# Design review: a minibinder for a Nitrospirota CBS domain protein

The target was a CBS domain-containing protein from unclassified Nitrospirota, possibly a single domain of the full protein.

Target sequence: MVPVRKIMTKGVEKVDANMSVKDVAKIMKVKKIGSVLVEKDKDLIGIATETDIVRRLVADGNSPEGMQVKAIMSSPLLTVDIEKSVIDANDLMDKNHVRHLAVTEEGRIIGLVSCRDIMHPLYMEGEEW

The site took in two helical stretches, the acidic C-terminal tail and the first residue of the chain. A helical minibinder of 80 residues lay across it.

Starting binder: SAMAEEAARMTVRDVKRVIAFLQKLIDFVRGEIAQAKADGAPQAEIQHLEDHLRMVIAHKEFYEQVLREKLARGLTDDEN

Predicted structure:
């Protein structure tokens, strides 16, 4: 089976849980990334995405300057080992009702995988499935 | 092939897991095709998605045949 290492986004951008949504959106724009990991007291506690910003900002009537990323993030942050299959990752996401997993190698978070990454067709073309 | 060799080593349970996942992927790609058509996407984009759908269906059919063969041998969920 295809391991998550083949489809994961390598590297992670971390932001402090108290960072404003405006500043997080600026980081996403500058770095051309759609998601960030949220850190509090050196613990990774969640993930925030562009979709989270759009949905949570509008619904609450808050400004991007006045809302902290922890208020719109998805939590908890679950992990999957880099050598687990895309099917193992899918099952974990389904079981826990999450759309993202942090990818670990030797206990360290090195990347991110999403349900969209798992559904992407490219890893099936001409490759061992 | 490598896919056939892997399938031969899979348990009945694992083959069922793959089939269920591939059905989910088929449903997802069909939704993407419908959305692309509704958005007026270029025909080349729609064709690419349709080619992907065909490939996922072929994979599911392969594993469904693997499952039928294992069940015909009297294998159960934990056997390969």
């Amino acid at each position: 089976m295809v391991p998550v290492r083949k489809i994961m986004t390598k590297g992670v951008e971390k932001v402090d849980a108290n960072m404003s949504v405006k500043d997080v959106a600026k980081i996403m724009k500058v770095k051309k990334i759609g998601s960030v990991l949220v850190e509090k007291d050196k613990d990774l506690i969640g993930i925030a995405t562009e979709t989270d910003i759009v949905r949570r900002l509008v619904a609450d009537g808050n400004s991007p300057e006045g809302m902290q990323v922890k208020a719109i993030m998805s939590s908890p942050l679950l992990t999957v080992d880099i050598e687990k299959s895309v099917i193992d990752a899918n099952d974990l996401m389904d079981k826990n009702h999450v759309r993202h997993l942090a990818v670990t190698e030797e206990g360290r978070i090195i990347g991110l995988v999403s349900c969209r990454d798992i559904m992407h067709p490219l890893y099936m073309e001409g490759e061992e499935w | 092939s490598a896919m056939a060799e892997e399938a031969a080593r899979m348990t009945v349970r694992d083959v069922k897991r793959v089939i269920a996942f591939l059905q989910k992927l088929i449903d997802f790609v069909r939704g993407e095709i419908a959305q692309a058509k509704a958005d007026g996407a270029p025909q080349a984009e729609i064709q690419h998605l349709e080619d992907h759908l065909r490939m996922v269906i072929a994979h599911k059919e392969f594993y469904e045949q693997v499952l039928r063969e294992k069940l015909a041998r009297g294998l159960t969920d934990d056997e390969n």

All structures and binding effects were model predictions, and experiments might show otherwise. A script chose the swaps, and each variant was built on and compared with the working design, meaning the best so far. Throughout, M1 and residues numbered above 80 belong to the target, and all others to the binder.

## Helices 1 and 2, facing target M1 and M119

The first variant was K24I+L25Y. Binder K24 formed a salt bridge with target D94 and a hydrogen bond with N90, and both K24 and L25 rested against M119. The prediction placed the pair far below the starting design, with no reliable binding arrangement. Isoleucine could make neither of lysine's polar bonds, and tyrosine may have been too bulky, but the two effects were not separated.

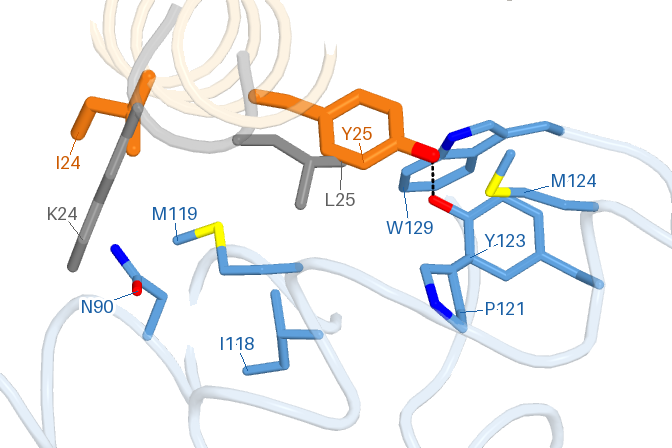
K24I+L25Y near target N90, M119 and Y123, with old side chains in gray, new ones in orange and target residues in blue. Throughout, dashed lines are the polar contacts of just the one model drawn; the text counts only contacts that most of the models share.

In E6D+F28D, the original glutamate lay against target M1 and hydrogen-bonded to its backbone, while the phenylalanine touched M119. This variant showed much poorer predicted binding and could not be placed with confidence. Plausible causes were a shorter reach toward M1 and a charge where a ring had covered methionine.

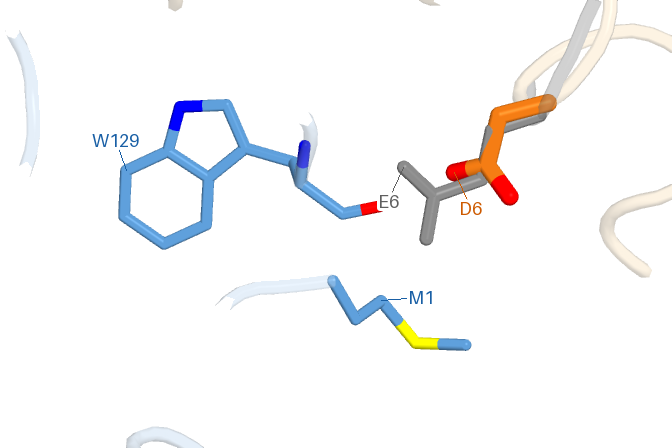
E6D with target M1 and W129.

E6R+F28L changed the same partners of M1 and M119, reversing one charge and trading the ring for a smaller hydrophobe. Introduced into the working design, it produced a loss in modelled binding. The binder's position was uncertain, so contacts offered no explanation.

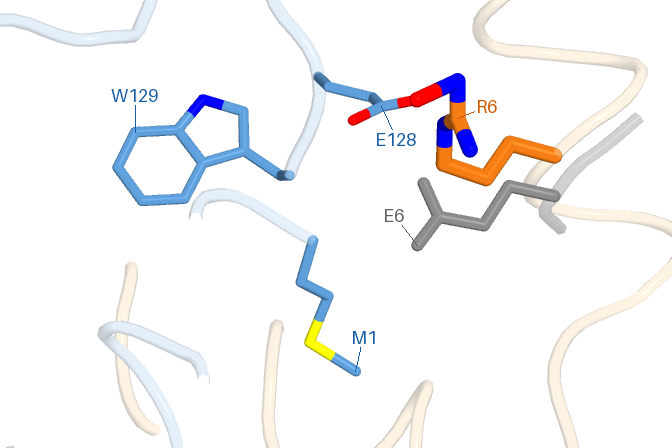
E6R beside target M1, E128 and W129.

F21M+F28Y altered the ring beside M119 along with binder F21, which sat among target I87, N90, I118 and W129. Its computed affinity came out far behind the working design's. No dependable complex emerged. Flexible methionine may have filled the space at position 21 less well than a flat ring, though this variant alone could not assign blame.

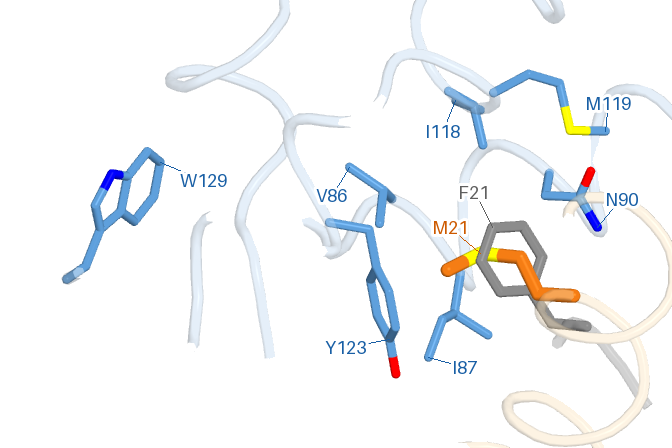
F21M among target I87, N90, I118 and W129.

## The surface around target P121

F28Y+H52M changed the binder residues lying against target M119 and P121, respectively. According to the model, the pair likely enhanced binding, and it became the working design. Y28 kept the M119 contact, while M52 reached L122 as well as P121. Binder L22 also gained M124, and V56 gained P121. Methionine may have suited this nonpolar patch better than histidine, although neither swap was tested alone. Tolerance of Y28 here made F21M the likelier problem in the previous variant.

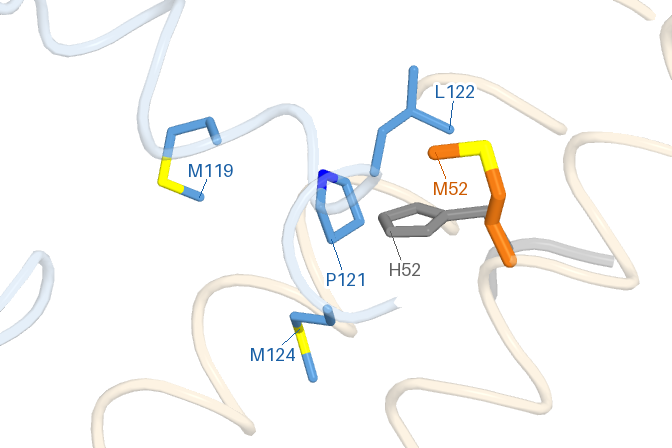
H52M beside target M119, P121, L122 and M124.

## The target's I87 patch and neighbouring aspartates

Next came A2Q+F21Y. Binder A2 only grazed target E127, whereas F21 nestled among V86, I87, N90, I118 and W129. Predicted binding went down. Q2 hydrogen-bonded to E128, and Y21 kept the ring's contacts while adding M119 and a hydrogen bond to the I118 backbone. However, binder E6 lost its hold on M1, and V56 left P121. The new bonds may not have repaid those losses and the cost of burying a hydroxyl.

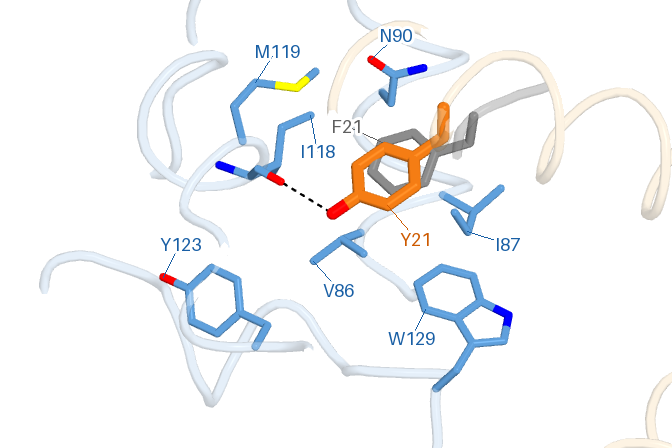
F21Y among target V86, I87, N90, I118, M119 and W129.

M3L+R17Q replaced a methionine resting on target W129 and an arginine salt-bridged to D88 and D91. The model ranked it below the working design. L3 merely brushed E127 and W129, Q17 had no lasting contact, and binder K24 let go of N90 and M119. Neutral glutamine could not offset the aspartates' charge, which probably contributed.

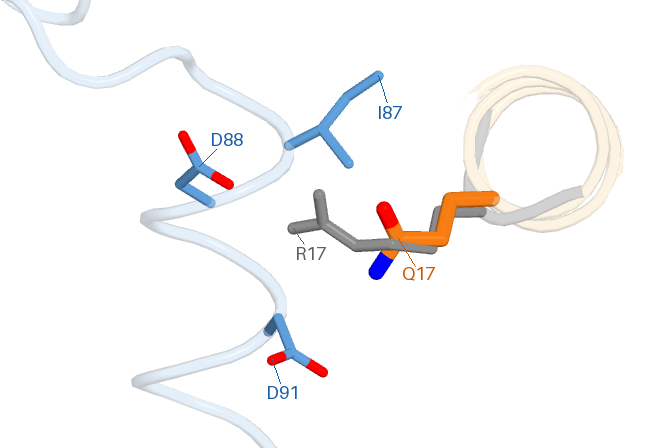
R17Q opposite target I87, D88 and D91.

F21Y+L22H altered the ring in the I87 patch and the adjacent leucine, which touched target M124 and W129. The variant showed much poorer modelled binding. The binder shifted: Y21 again bonded to the I118 backbone but lost W129, while H22 kept only W129. Binder M55 also came off M124. Adding polar groups side by side may have disturbed a largely hydrophobic fit.

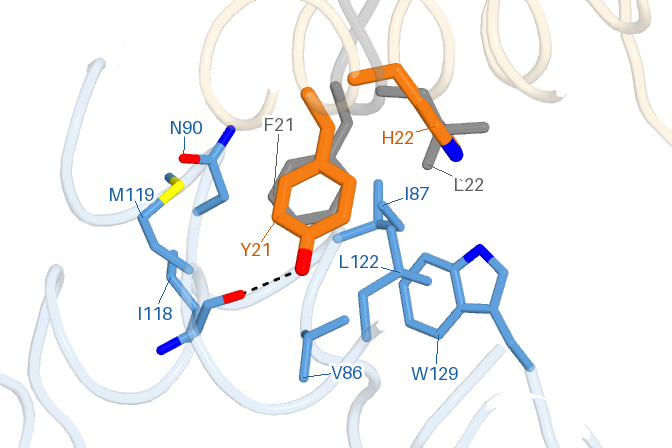
F21Y+L22H with target I87, N90, I118, M119 and W129.

## Target M124 and the flanking salt bridges

In M3F+V56L, the old methionine touched target W129 and the valine spanned P121 and M124. In the working design, these larger side chains produced a predicted loss of binding. F3 lay against E128 instead, and L56 kept only M124, from which binder L22 and H59 withdrew. Leucine may have crowded its neighbours there.

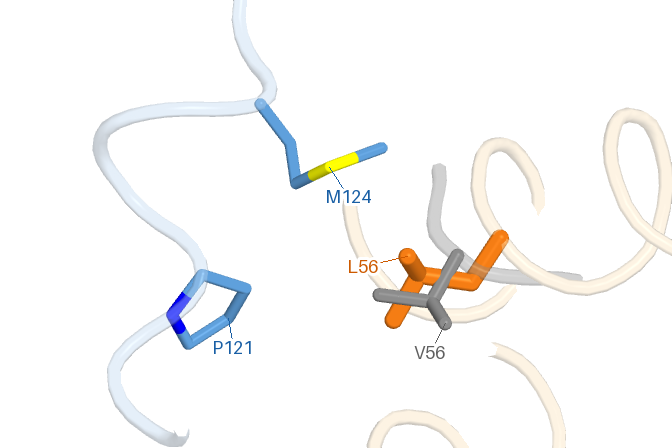
V56L next to target P121 and M124.

R17N+M55A shortened both the arginine paired with target D88 and D91 and a methionine lying across P121, M124 and E125. Its expected affinity fell far behind that of the working design, and the model found no trustworthy placement. Removing charge pairing in one region and nonpolar cover in another probably left too little to anchor the binder.

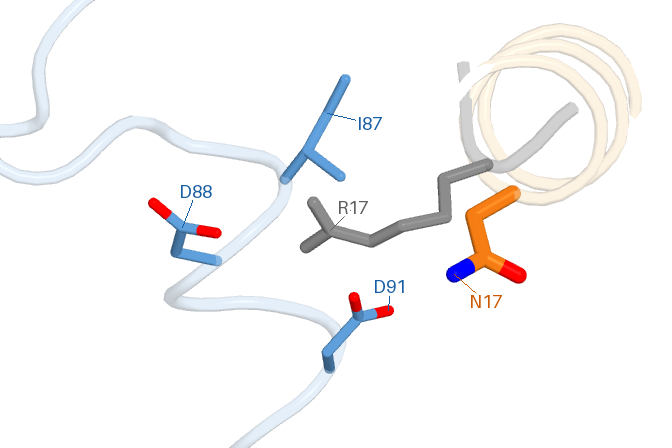
R17N facing target I87, D88 and D91.

E45S+V56I changed a glutamate with no stable target contact and the valine on P121 and M124. By the model's account, it likely diminished binding. S45 likewise stayed clear of the target, I56 touched only M124, and binder M55 lost E125. Both larger replacements for valine had now given up P121, suggesting a tight space, though each came with another swap.

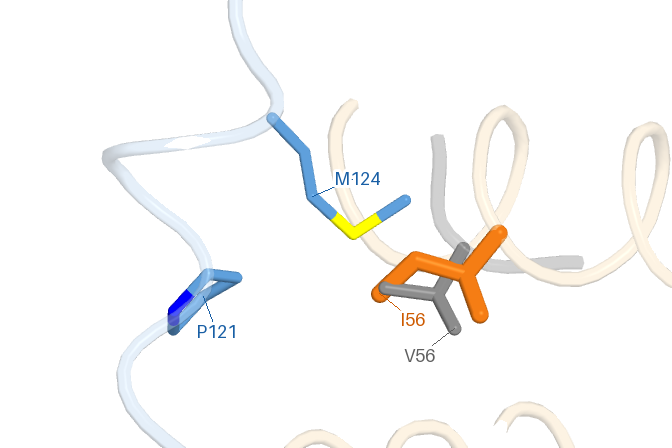
V56I with target P121 and M124.

R17K+L22A kept a positive charge at the position that bridged to D88 and D91, and trimmed the leucine on M124 and W129. Computed binding dropped sharply, and no convincing complex formed. Lysine may not have spanned the aspartates as arginine's broad guanidinium did, or alanine may have left a cavity.

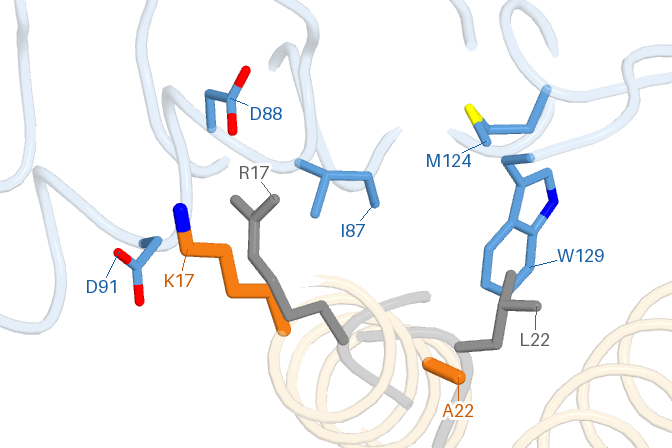
R17K+L22A with target D88, D91, M124 and W129.

## The target's I118 to W129 stretch

L25Y+M52L replaced the leucine on target M119 and the methionine on P121 and L122. The prediction put it far below the working design and left the binding geometry unresolved. Both variants containing Y25 had now behaved this way, hinting that the ring was too large, although neither isolated it.

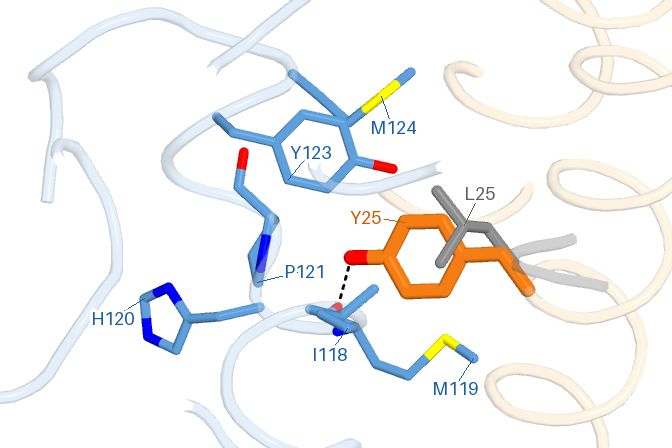
L25Y among target I118, M119, P121, Y123 and M124.

L25Q+H59F changed that same leucine on M119, together with a histidine lying against M124 and W129. The variant showed much better predicted binding and became the working design. Q25 kept M119 and added hydrogen bonds to Y123 and the I118 backbone, while F59 retained the histidine's partners. Elsewhere, binder H48 bonded to E125, M52 reached H120 and F21 reached M119, although L22 and V56 left M124. Slender glutamine probably satisfied polar groups that leucine could not, and phenylalanine may have better matched its nonpolar neighbours. The gain belonged to the pair.

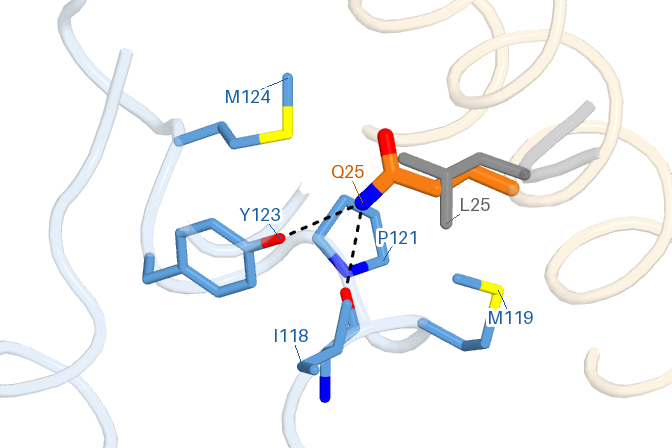
L25Q beside target I118, M119 and Y123.

Q25H+F59L exchanged the glutamine bonded to I118 and Y123, and the ring on M124 and W129. Introduced into the working design, it produced a large loss in modelled binding. H25 touched M119, Y123 and M124 but made neither hydrogen bond, and L59 held only W129. Histidine apparently could not reproduce the amide's geometry, and leucine offered less surface than the ring.

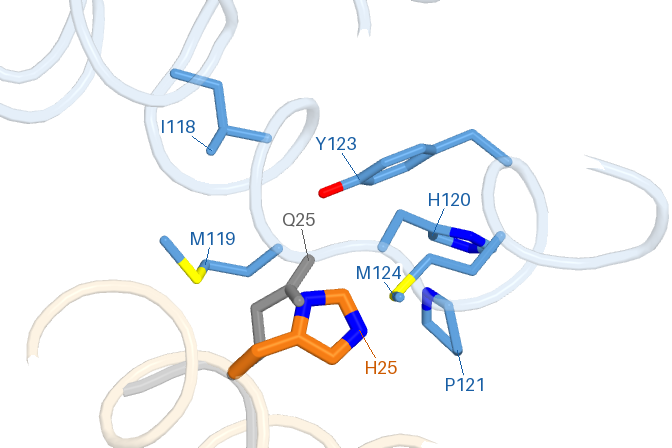
Q25H near target I118, M119, Y123 and M124.

F21L+L49K replaced the ring contacting target V86, I87, N90, I118 and M119, and a leucine that skimmed H120. Predicted binding went down steeply. L21 lost V86 and M119, and K49 found no consistent partner. An underfilled patch at position 21 seemed the likelier cause, though the added charge could not be excluded.

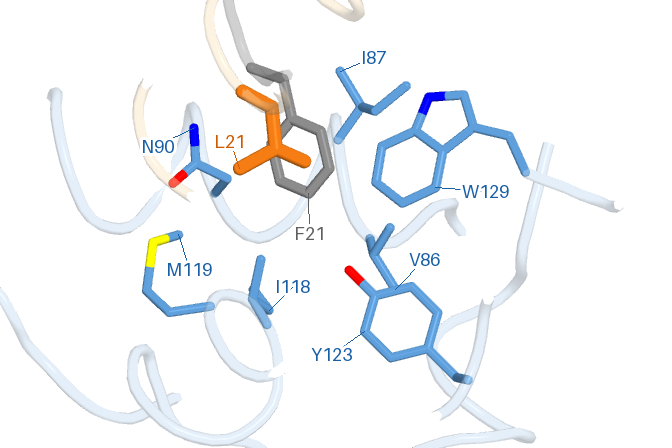
F21L among target V86, I87, N90, I118 and M119.

## The whole interface

The best design carried L25Q+F28Y+H52M+H59F. Its predicted binding was far better than the starting binder's, and its interface was modelled with confidence.

Final binder: SAMAEEAARMTVRDVKRVIAFLQKQIDYVRGEIAQAKADGAPQAEIQHLEDMLRMVIAFKEFYEQVLREKLARGLTDDEN

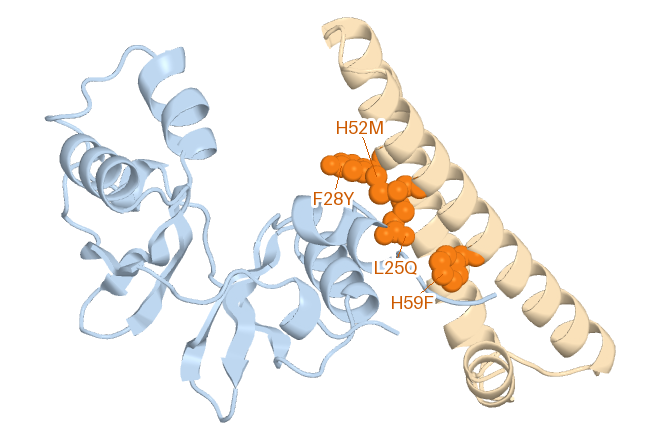
The final complex, with the target in pale blue, the binder in pale orange and side chains that differ from the start as orange spheres.

The predictions favored a binder whose second helix combined charge pairing, aromatic packing and hydrogen bonding. That meant R17 opposite target D88 and D91, K24 opposite N90 and D94, F21 in the patch around I87 and I118, and Q25 reaching Y123 and the I118 backbone. Along the target's M119 to W129 stretch, they favored aromatic or nonpolar cover: Y28 on M119, flexible M52 and M55 over P121 to E125, compact V56 on P121, and F59 on M124 and W129.

They disfavored variants that replaced R17 or K24, changed F21 even to tyrosine, made L22 small or polar, put a ring at position 25 or enlarged V56. An extra hydrogen bond did not guarantee a predicted gain. Because every variant carried two swaps, these preferences for single positions remained inferences.